Antibody Fv design against a SUI1 homolog

A helical glutamine, met by heavy-chain loops H1 and H3, marks the site studied here on the protein translation factor SUI1 homolog from Saliceae. Every structure is a prediction, and every binding outcome is computed, not measured.

Target sequence: MSEFDNAIPTAFDPFAEANAEDSGAGTKDYVHVRVQQRNGRKSLTTVQGLKKDYSYNKILKDLKKEFCCNGTVVQDPELGQVIQLQGDQRKNVSSFLVQAGIVKKENIKIHGF

Starting design: VH: EVQLVQSGAEVKKPGASVKVSCKASGYTFTRSAMHWVRQAPGQGLEWMGRIIVILGEANYAQKFQGRVTMTRDTSISTAYMELSRLRSDDTAVYYCARNTMGYWGQGTLVTVSS VL: QSVLTQPPSVSEAPRQRVTISCSGSSSNFKNYDVHWYQQLPGKAPKLLIYYNSQRPAGVSDRFSGSKSGTSASLAISGLQSEDEADYYCAADDENSPSQVFGGGTKLTVL

Numbering runs sequentially along each chain, not by an antibody scheme. The glutamine is target Gln99. At the start, the heavy chain also meets the target's acidic Asp62 and Glu66 and a hydrophobic patch of Tyr54, Ile59 and Ile102. The light chain faces a charged target loop of Lys104, Lys105 and Glu106.

Round 1. The mutations are heavy I54P/light Y32F/light Y51E. Heavy Ile54 rests against target Asp62 and light Tyr51 against target Lys105, while light Tyr32 has no lasting contact. If these changes are made, the binder is predicted to bind far worse. No reliable complex emerges. Proline may distort H2, or glutamate may replace the tyrosine's packing poorly.

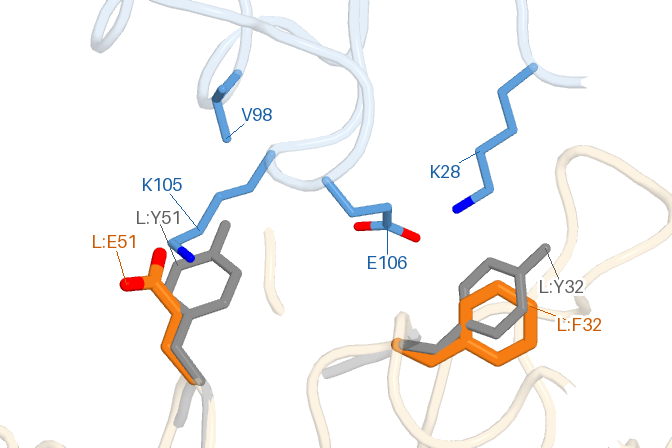
Light Y51E/Y32F on the earlier pose, with old side chains gray, new ones orange, and target Lys28, Val98, Lys105 and Glu106 blue. Only one of the repeated predictions is pictured each time, with dashes for its possible hydrogen bonds; the description keeps to bonds found in a majority of the models.

Round 2. Heavy A33Q/light Q99W replaces an alanine whose backbone hydrogen-bonds to that of target Gln99, and a light-chain glutamine with no regular partner. On evaluation, this binder is predicted to bind far more weakly than the starting design. Its placement is uncertain. With the backbones so close, heavy position 33 may lack room for glutamine.

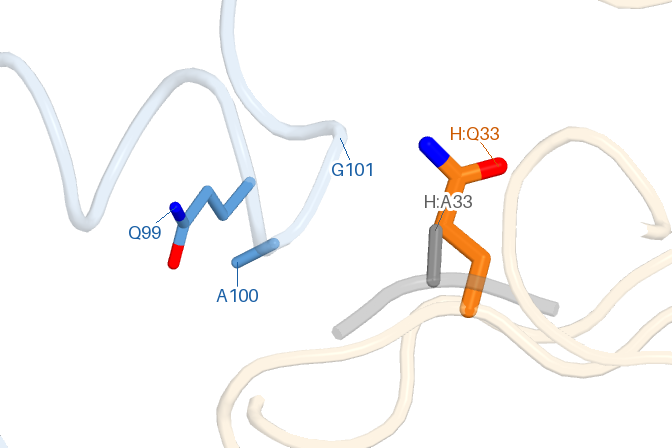
Heavy A33Q beside target Gln99, Ala100 and Gly101.

Round 3. The mutations are heavy R98P/heavy N99S/light D92F. Heavy Arg98 grazes target Gln99, heavy Asn99 hydrogen-bonds to target Val98 and Gln99, and light Asp92 lies near the like-charged target Glu106. After these changes, the modelled binder holds on more loosely than the starting design. Light Phe92 meets target Lys104, but heavy Ser99 bonds only to the target Gln99 backbone, and heavy Pro98 and Ser32 lose touch with that residue. The thinner contact there may explain the drop.

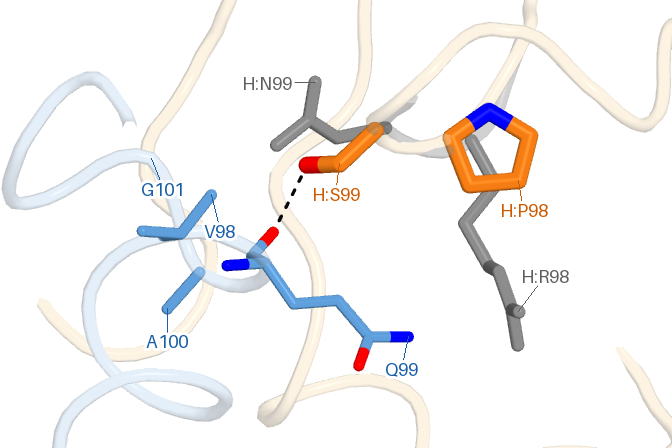
Heavy N99S/R98P with target Val98 through Gly101.

Round 4. Heavy I54D/L55V alters H2, where Ile54 touches target Asp62 and Leu55 lies against target Tyr54, Lys58 and Ile59. If this pair is introduced, binding is expected to be far worse. The model settles on no dependable arrangement. Aspartate plausibly repels target Asp62, and valine may fall short of the hydrophobic patch.

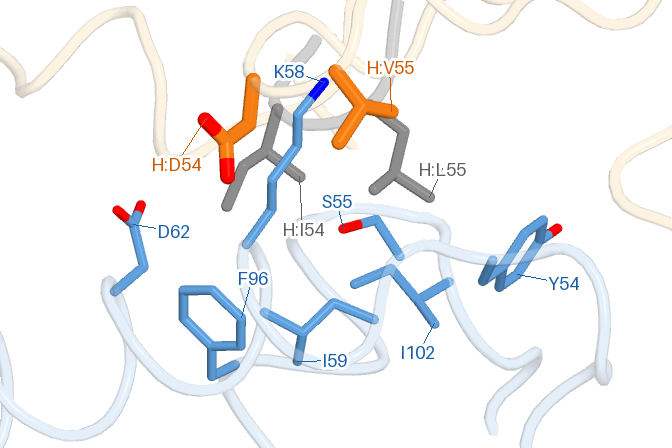
Heavy I54D/L55V on the earlier pose, near target Tyr54, Lys58, Ile59 and Asp62.

Round 5. Heavy T30N/heavy L55T/light Y51D changes, respectively, a hydrogen-bond partner of target Asp62, the leucine on the hydrophobic patch and the tyrosine against target Lys105. Once evaluated, this binder shows far weaker predicted binding than the starting design. Its contacts cannot be assigned. Smaller polar replacements for leucine and tyrosine probably give up useful packing.

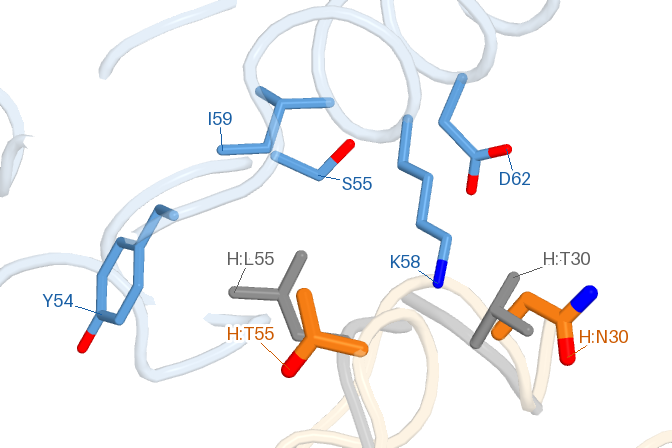
Heavy L55T/T30N on the earlier pose, near target Tyr54, Ile59 and Asp62.

Round 6. The mutations are heavy E57G/heavy R98M/light S98G. Heavy Glu57 leans on target Tyr54, while heavy Arg98 and light Ser98 only brush target Gln99 and Lys104, respectively. After these changes, the predicted hold is far looser than that of the starting design. No trustworthy pose results. The glycines may make their loops too flexible, though the modest original contacts explain little.

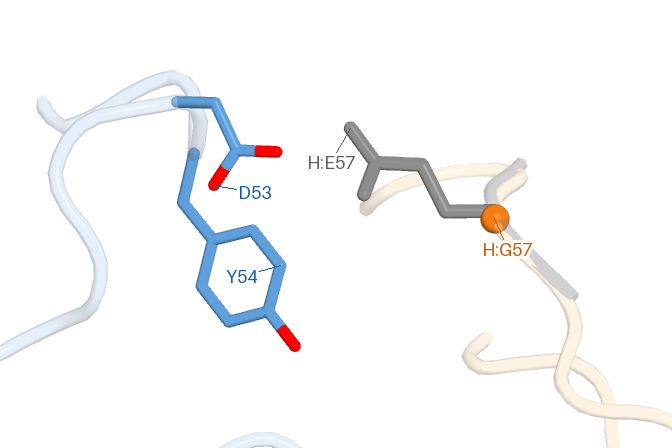
Heavy E57G on the earlier pose, beside target Asp53 and Tyr54.

Round 7. Heavy S32F/light N95Y replaces an H1 serine that touches and hydrogen-bonds to target Gln99, and an L3 asparagine without a stable contact. If these mutations are made, the binder is predicted to bind better, and both are carried forward. Heavy Phe32 lies against target Gln99, which gains a hydrogen bond from heavy Arg31 and loses one from the heavy Asn99 backbone. Heavy Tyr103 and light Leu47 reach target Ile8 and Pro9. Light Tyr95 finds no steady partner, so the phenylalanine seems the likelier contributor, though it is not tested alone.

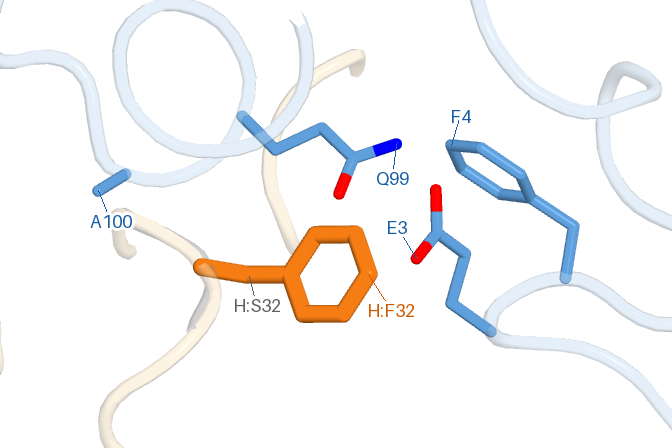
Heavy S32F with the old binder laid onto the new pose, near target Glu3, Phe4, Gln99 and Ala100.

Round 8. Heavy N99F/light E94Y replaces the H3 asparagine bonded to the backbone of target Val98 and Gln99, and an L3 glutamate with no persistent contact. On evaluation, this binder is predicted to bind more strongly than the best design so far, and it takes that place. Heavy Phe99 covers the same target residues, and light Tyr94 rests on target Glu106. Light Asp92 gains a salt bridge to target Lys104, while light Asp33 loses its bridge to target Lys105. Together, the aromatic rings may more than repay the lost bonds.

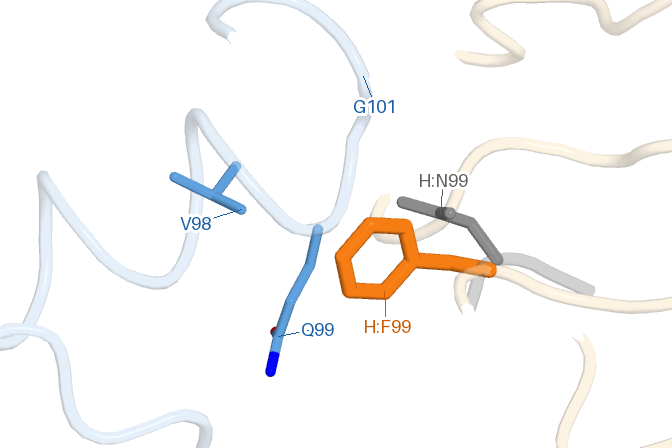
Heavy N99F with target Val98, Gln99 and Gly101.

Round 9. The mutations are heavy L55N/heavy E57P/light Y95L. Heavy Leu55 contacts target Tyr54 and Ile59, and heavy Glu57 skims that tyrosine. Light Tyr95 now touches target Thr27 and hydrogen-bonds to the target Ala25 backbone. After these changes, the modelled binder holds on far more loosely than the best design so far. It adopts a different pose in which none of the new residues keeps a contact. Losing the hydrophobic leucine is one plausible cause.

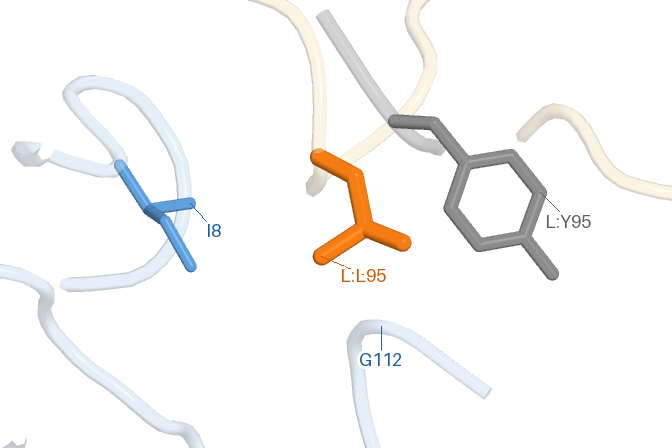
Light Y95L with the old binder laid onto the new pose, near target Ile8 and Gly112.

Round 10. Heavy F32N/light Q54Y/light Y95V changes the ring on target Gln99, an unengaged L2 glutamine and the ring by target Ala25 and Thr27. If this set is introduced, binding is expected to be far worse. Light Tyr54 reaches target Pro9, but heavy Asn32 and light Val95 make only glancing contact. The hydrogen bond from heavy Arg31 to target Gln99 and the salt bridge to target Lys104 disappear, suggesting that the rings support neighboring interactions.

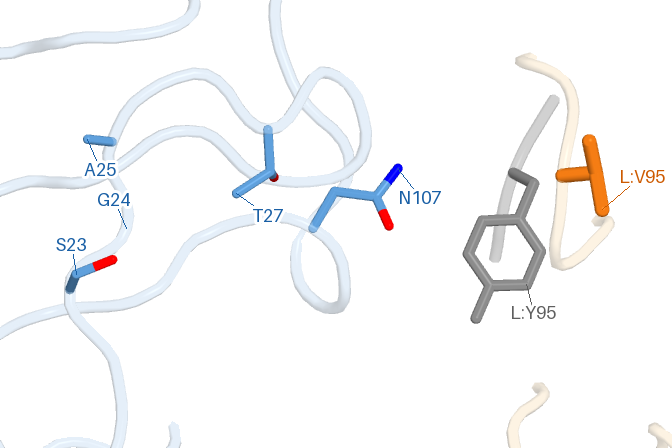
Light Y95V near target Ala25, Thr27 and Asn107.

Round 11. The mutations are heavy A33V/heavy I54V/light D92E. Heavy Ala33 bonds to the target Gln99 backbone, heavy Ile54 touches target Lys58 and Asp62, and light Asp92 pairs with target Lys104. Once evaluated, this binder shows stronger predicted binding than the best design so far, and all three are kept. In a shifted pose, heavy Val33 retains the backbone bond and adds packing against target Ala100 and Gly101. Heavy Val54 stays on target Asp62, and light Glu92 adds packing to its salt bridge. A closer fit probably helps, but no single mutation can be credited.

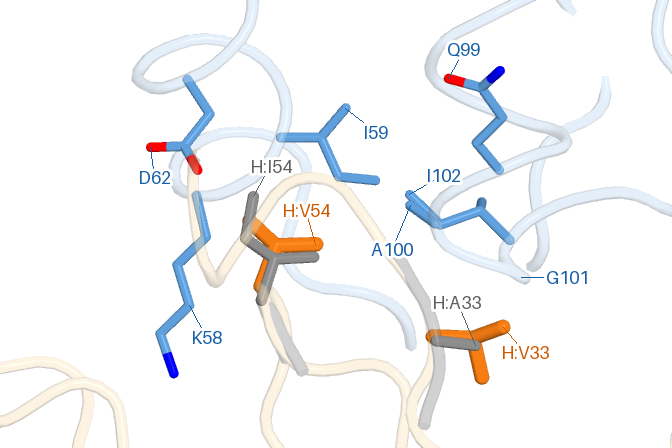
Heavy I54V/A33V near target Asp62, Gln99, Ala100 and Gly101.

Round 12. Light Y94L/Y95N alters L3, where Tyr94 touches target Glu106 and bonds through its backbone to target Asn107, and Tyr95 now rests on target Lys28. After these changes, the binder is predicted to hold on about as tightly as the best design so far, which stays in place. The pose shifts, light Leu94 preserves the tyrosine's interactions, and light Asn95 scarcely reaches target Lys28. Neither ring appears essential, which points toward the other mutations in rounds 9 and 10.

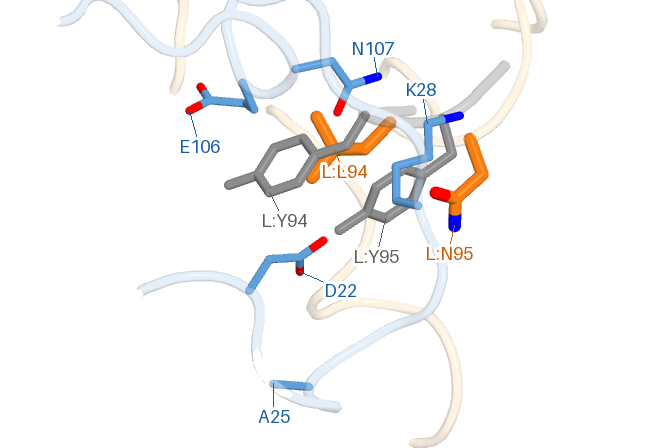
Light Y94L/Y95N near target Lys28, Glu106 and Asn107.

Round 13. The mutations are heavy I52M/heavy V54E/light Q54I. Heavy Ile52 nestles against target Tyr54, Gly101 and Ile102, heavy Val54 touches target Asp62, and light Gln54 has no regular partner. If these are made, the binder is predicted to bind far worse. No credible complex forms in the model. As in round 4, an acid facing target Asp62 may be repelled, and methionine may also fit poorly.

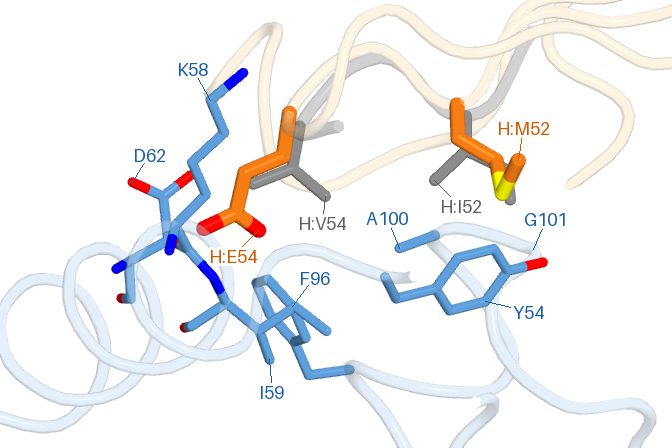
Heavy I52M/V54E on the earlier pose, near target Tyr54, Asp62 and Gly101.

Round 14. Heavy A58P/heavy T100I/light N31R changes peripheral residues, of which only heavy Thr100 even brushes the target, at Pro9. On evaluation, this binder is predicted to bind about as strongly as the best design so far, and it is not adopted. None of the new side chains engages steadily. As the pose shifts, light Asp33 regains its salt bridge to target Lys105 while heavy Ile52 leaves target Tyr54, and such exchanges may cancel out.

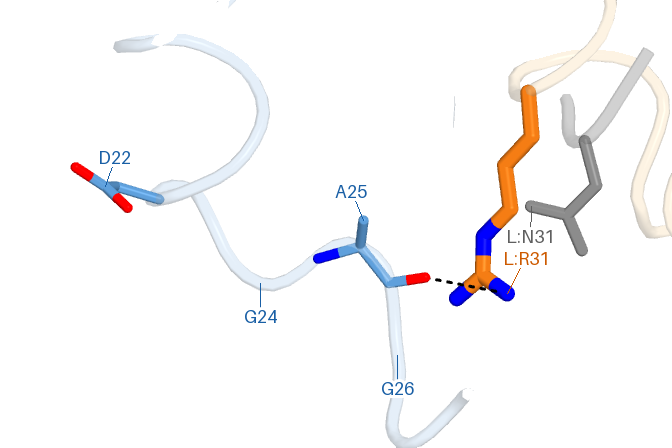
Light N31R near target Asp22, Gly24, Ala25 and Gly26.

Round 15. Heavy T30N/V33H replaces the threonine bonded to target Asp62 and the valine fitted against target Gln99, Ala100 and Gly101. After these changes, the predicted hold is far looser than that of the best design so far. The binder cannot be placed reliably. Histidine may crowd the target backbone, as proposed for glutamine in round 2, although heavy T30N also features in the loss of round 5.

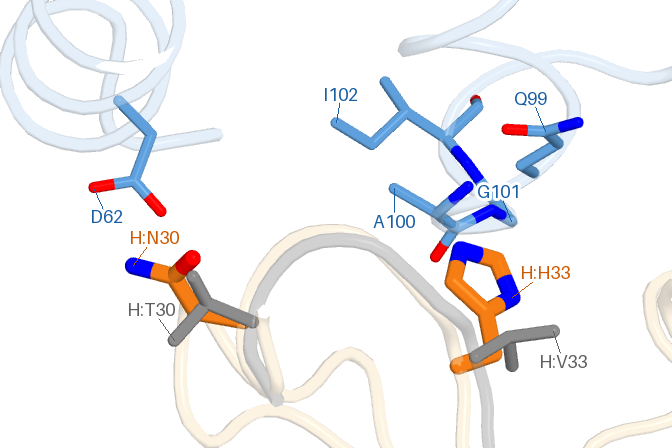
Heavy V33H/T30N on the earlier pose, near target Asp62, Gln99, Ala100 and Gly101.

Round 16. Light Y32V/N52T changes L1 and L2 residues that have no sustained target contact. If this pair is introduced, the binder is expected to bind about equally well, and the best design so far is retained. The pose shifts, but both positions remain unengaged, which probably explains the tolerance.

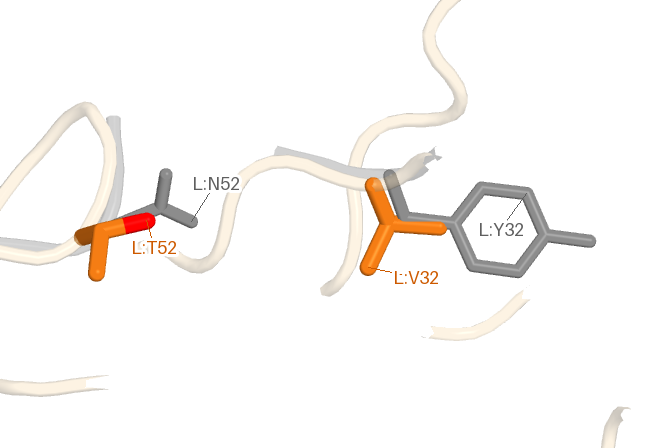
Light Y32V/N52T, with no target residue close enough to draw.

The best design overall comes from round 11 and is predicted to bind far better than the start. It carries heavy S32F/A33V/I54V/N99F and light D92E/E94Y/N95Y.

Final design: VH: EVQLVQSGAEVKKPGASVKVSCKASGYTFTRFVMHWVRQAPGQGLEWMGRIIVVLGEANYAQKFQGRVTMTRDTSISTAYMELSRLRSDDTAVYYCARFTMGYWGQGTLVTVSS VL: QSVLTQPPSVSEAPRQRVTISCSGSSSNFKNYDVHWYQQLPGKAPKLLIYYNSQRPAGVSDRFSGSKSGTSASLAISGLQSEDEADYYCAAEDYYSPSQVFGGGTKLTVL

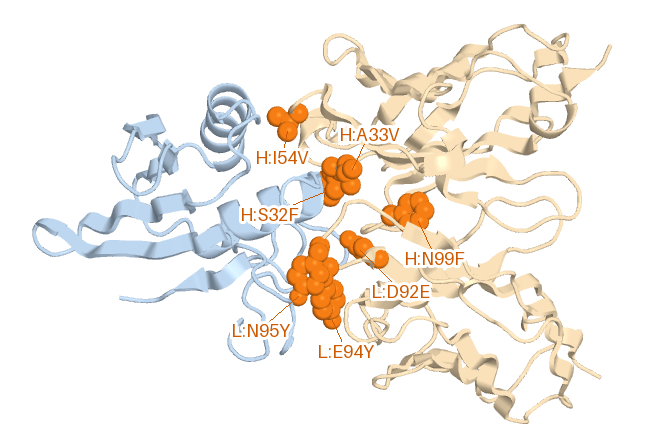
The final complex, with the target pale blue, the binder pale orange and side chains that differ from the start as orange spheres.

The predictions favor a heavy chain fitted closely around target Gln99, with phenylalanines at heavy 32 and 99 and a compact valine at heavy 33 that preserves the backbone hydrogen bond. Heavy Thr30 and Arg31 supply polar partners for target Asp62 and Glu66. In H2, the preference is for aliphatic side chains, with heavy Ile52 and Leu55 on the hydrophobic patch and valine or isoleucine at heavy 54. On the light chain, the models favor an acid at 92 for target Lys104, tyrosine at 51 against target Lys105, and tyrosine or leucine at 94 against target Glu106.

The predictions disfavor acids at heavy 54 or light 51, proline at heavy 54, bulky polar residues at heavy 33, shorter or polar ones at heavy 55, and asparagine at heavy 30 or 32. Every round combines mutations, so each of these preferences is an inference from grouped changes.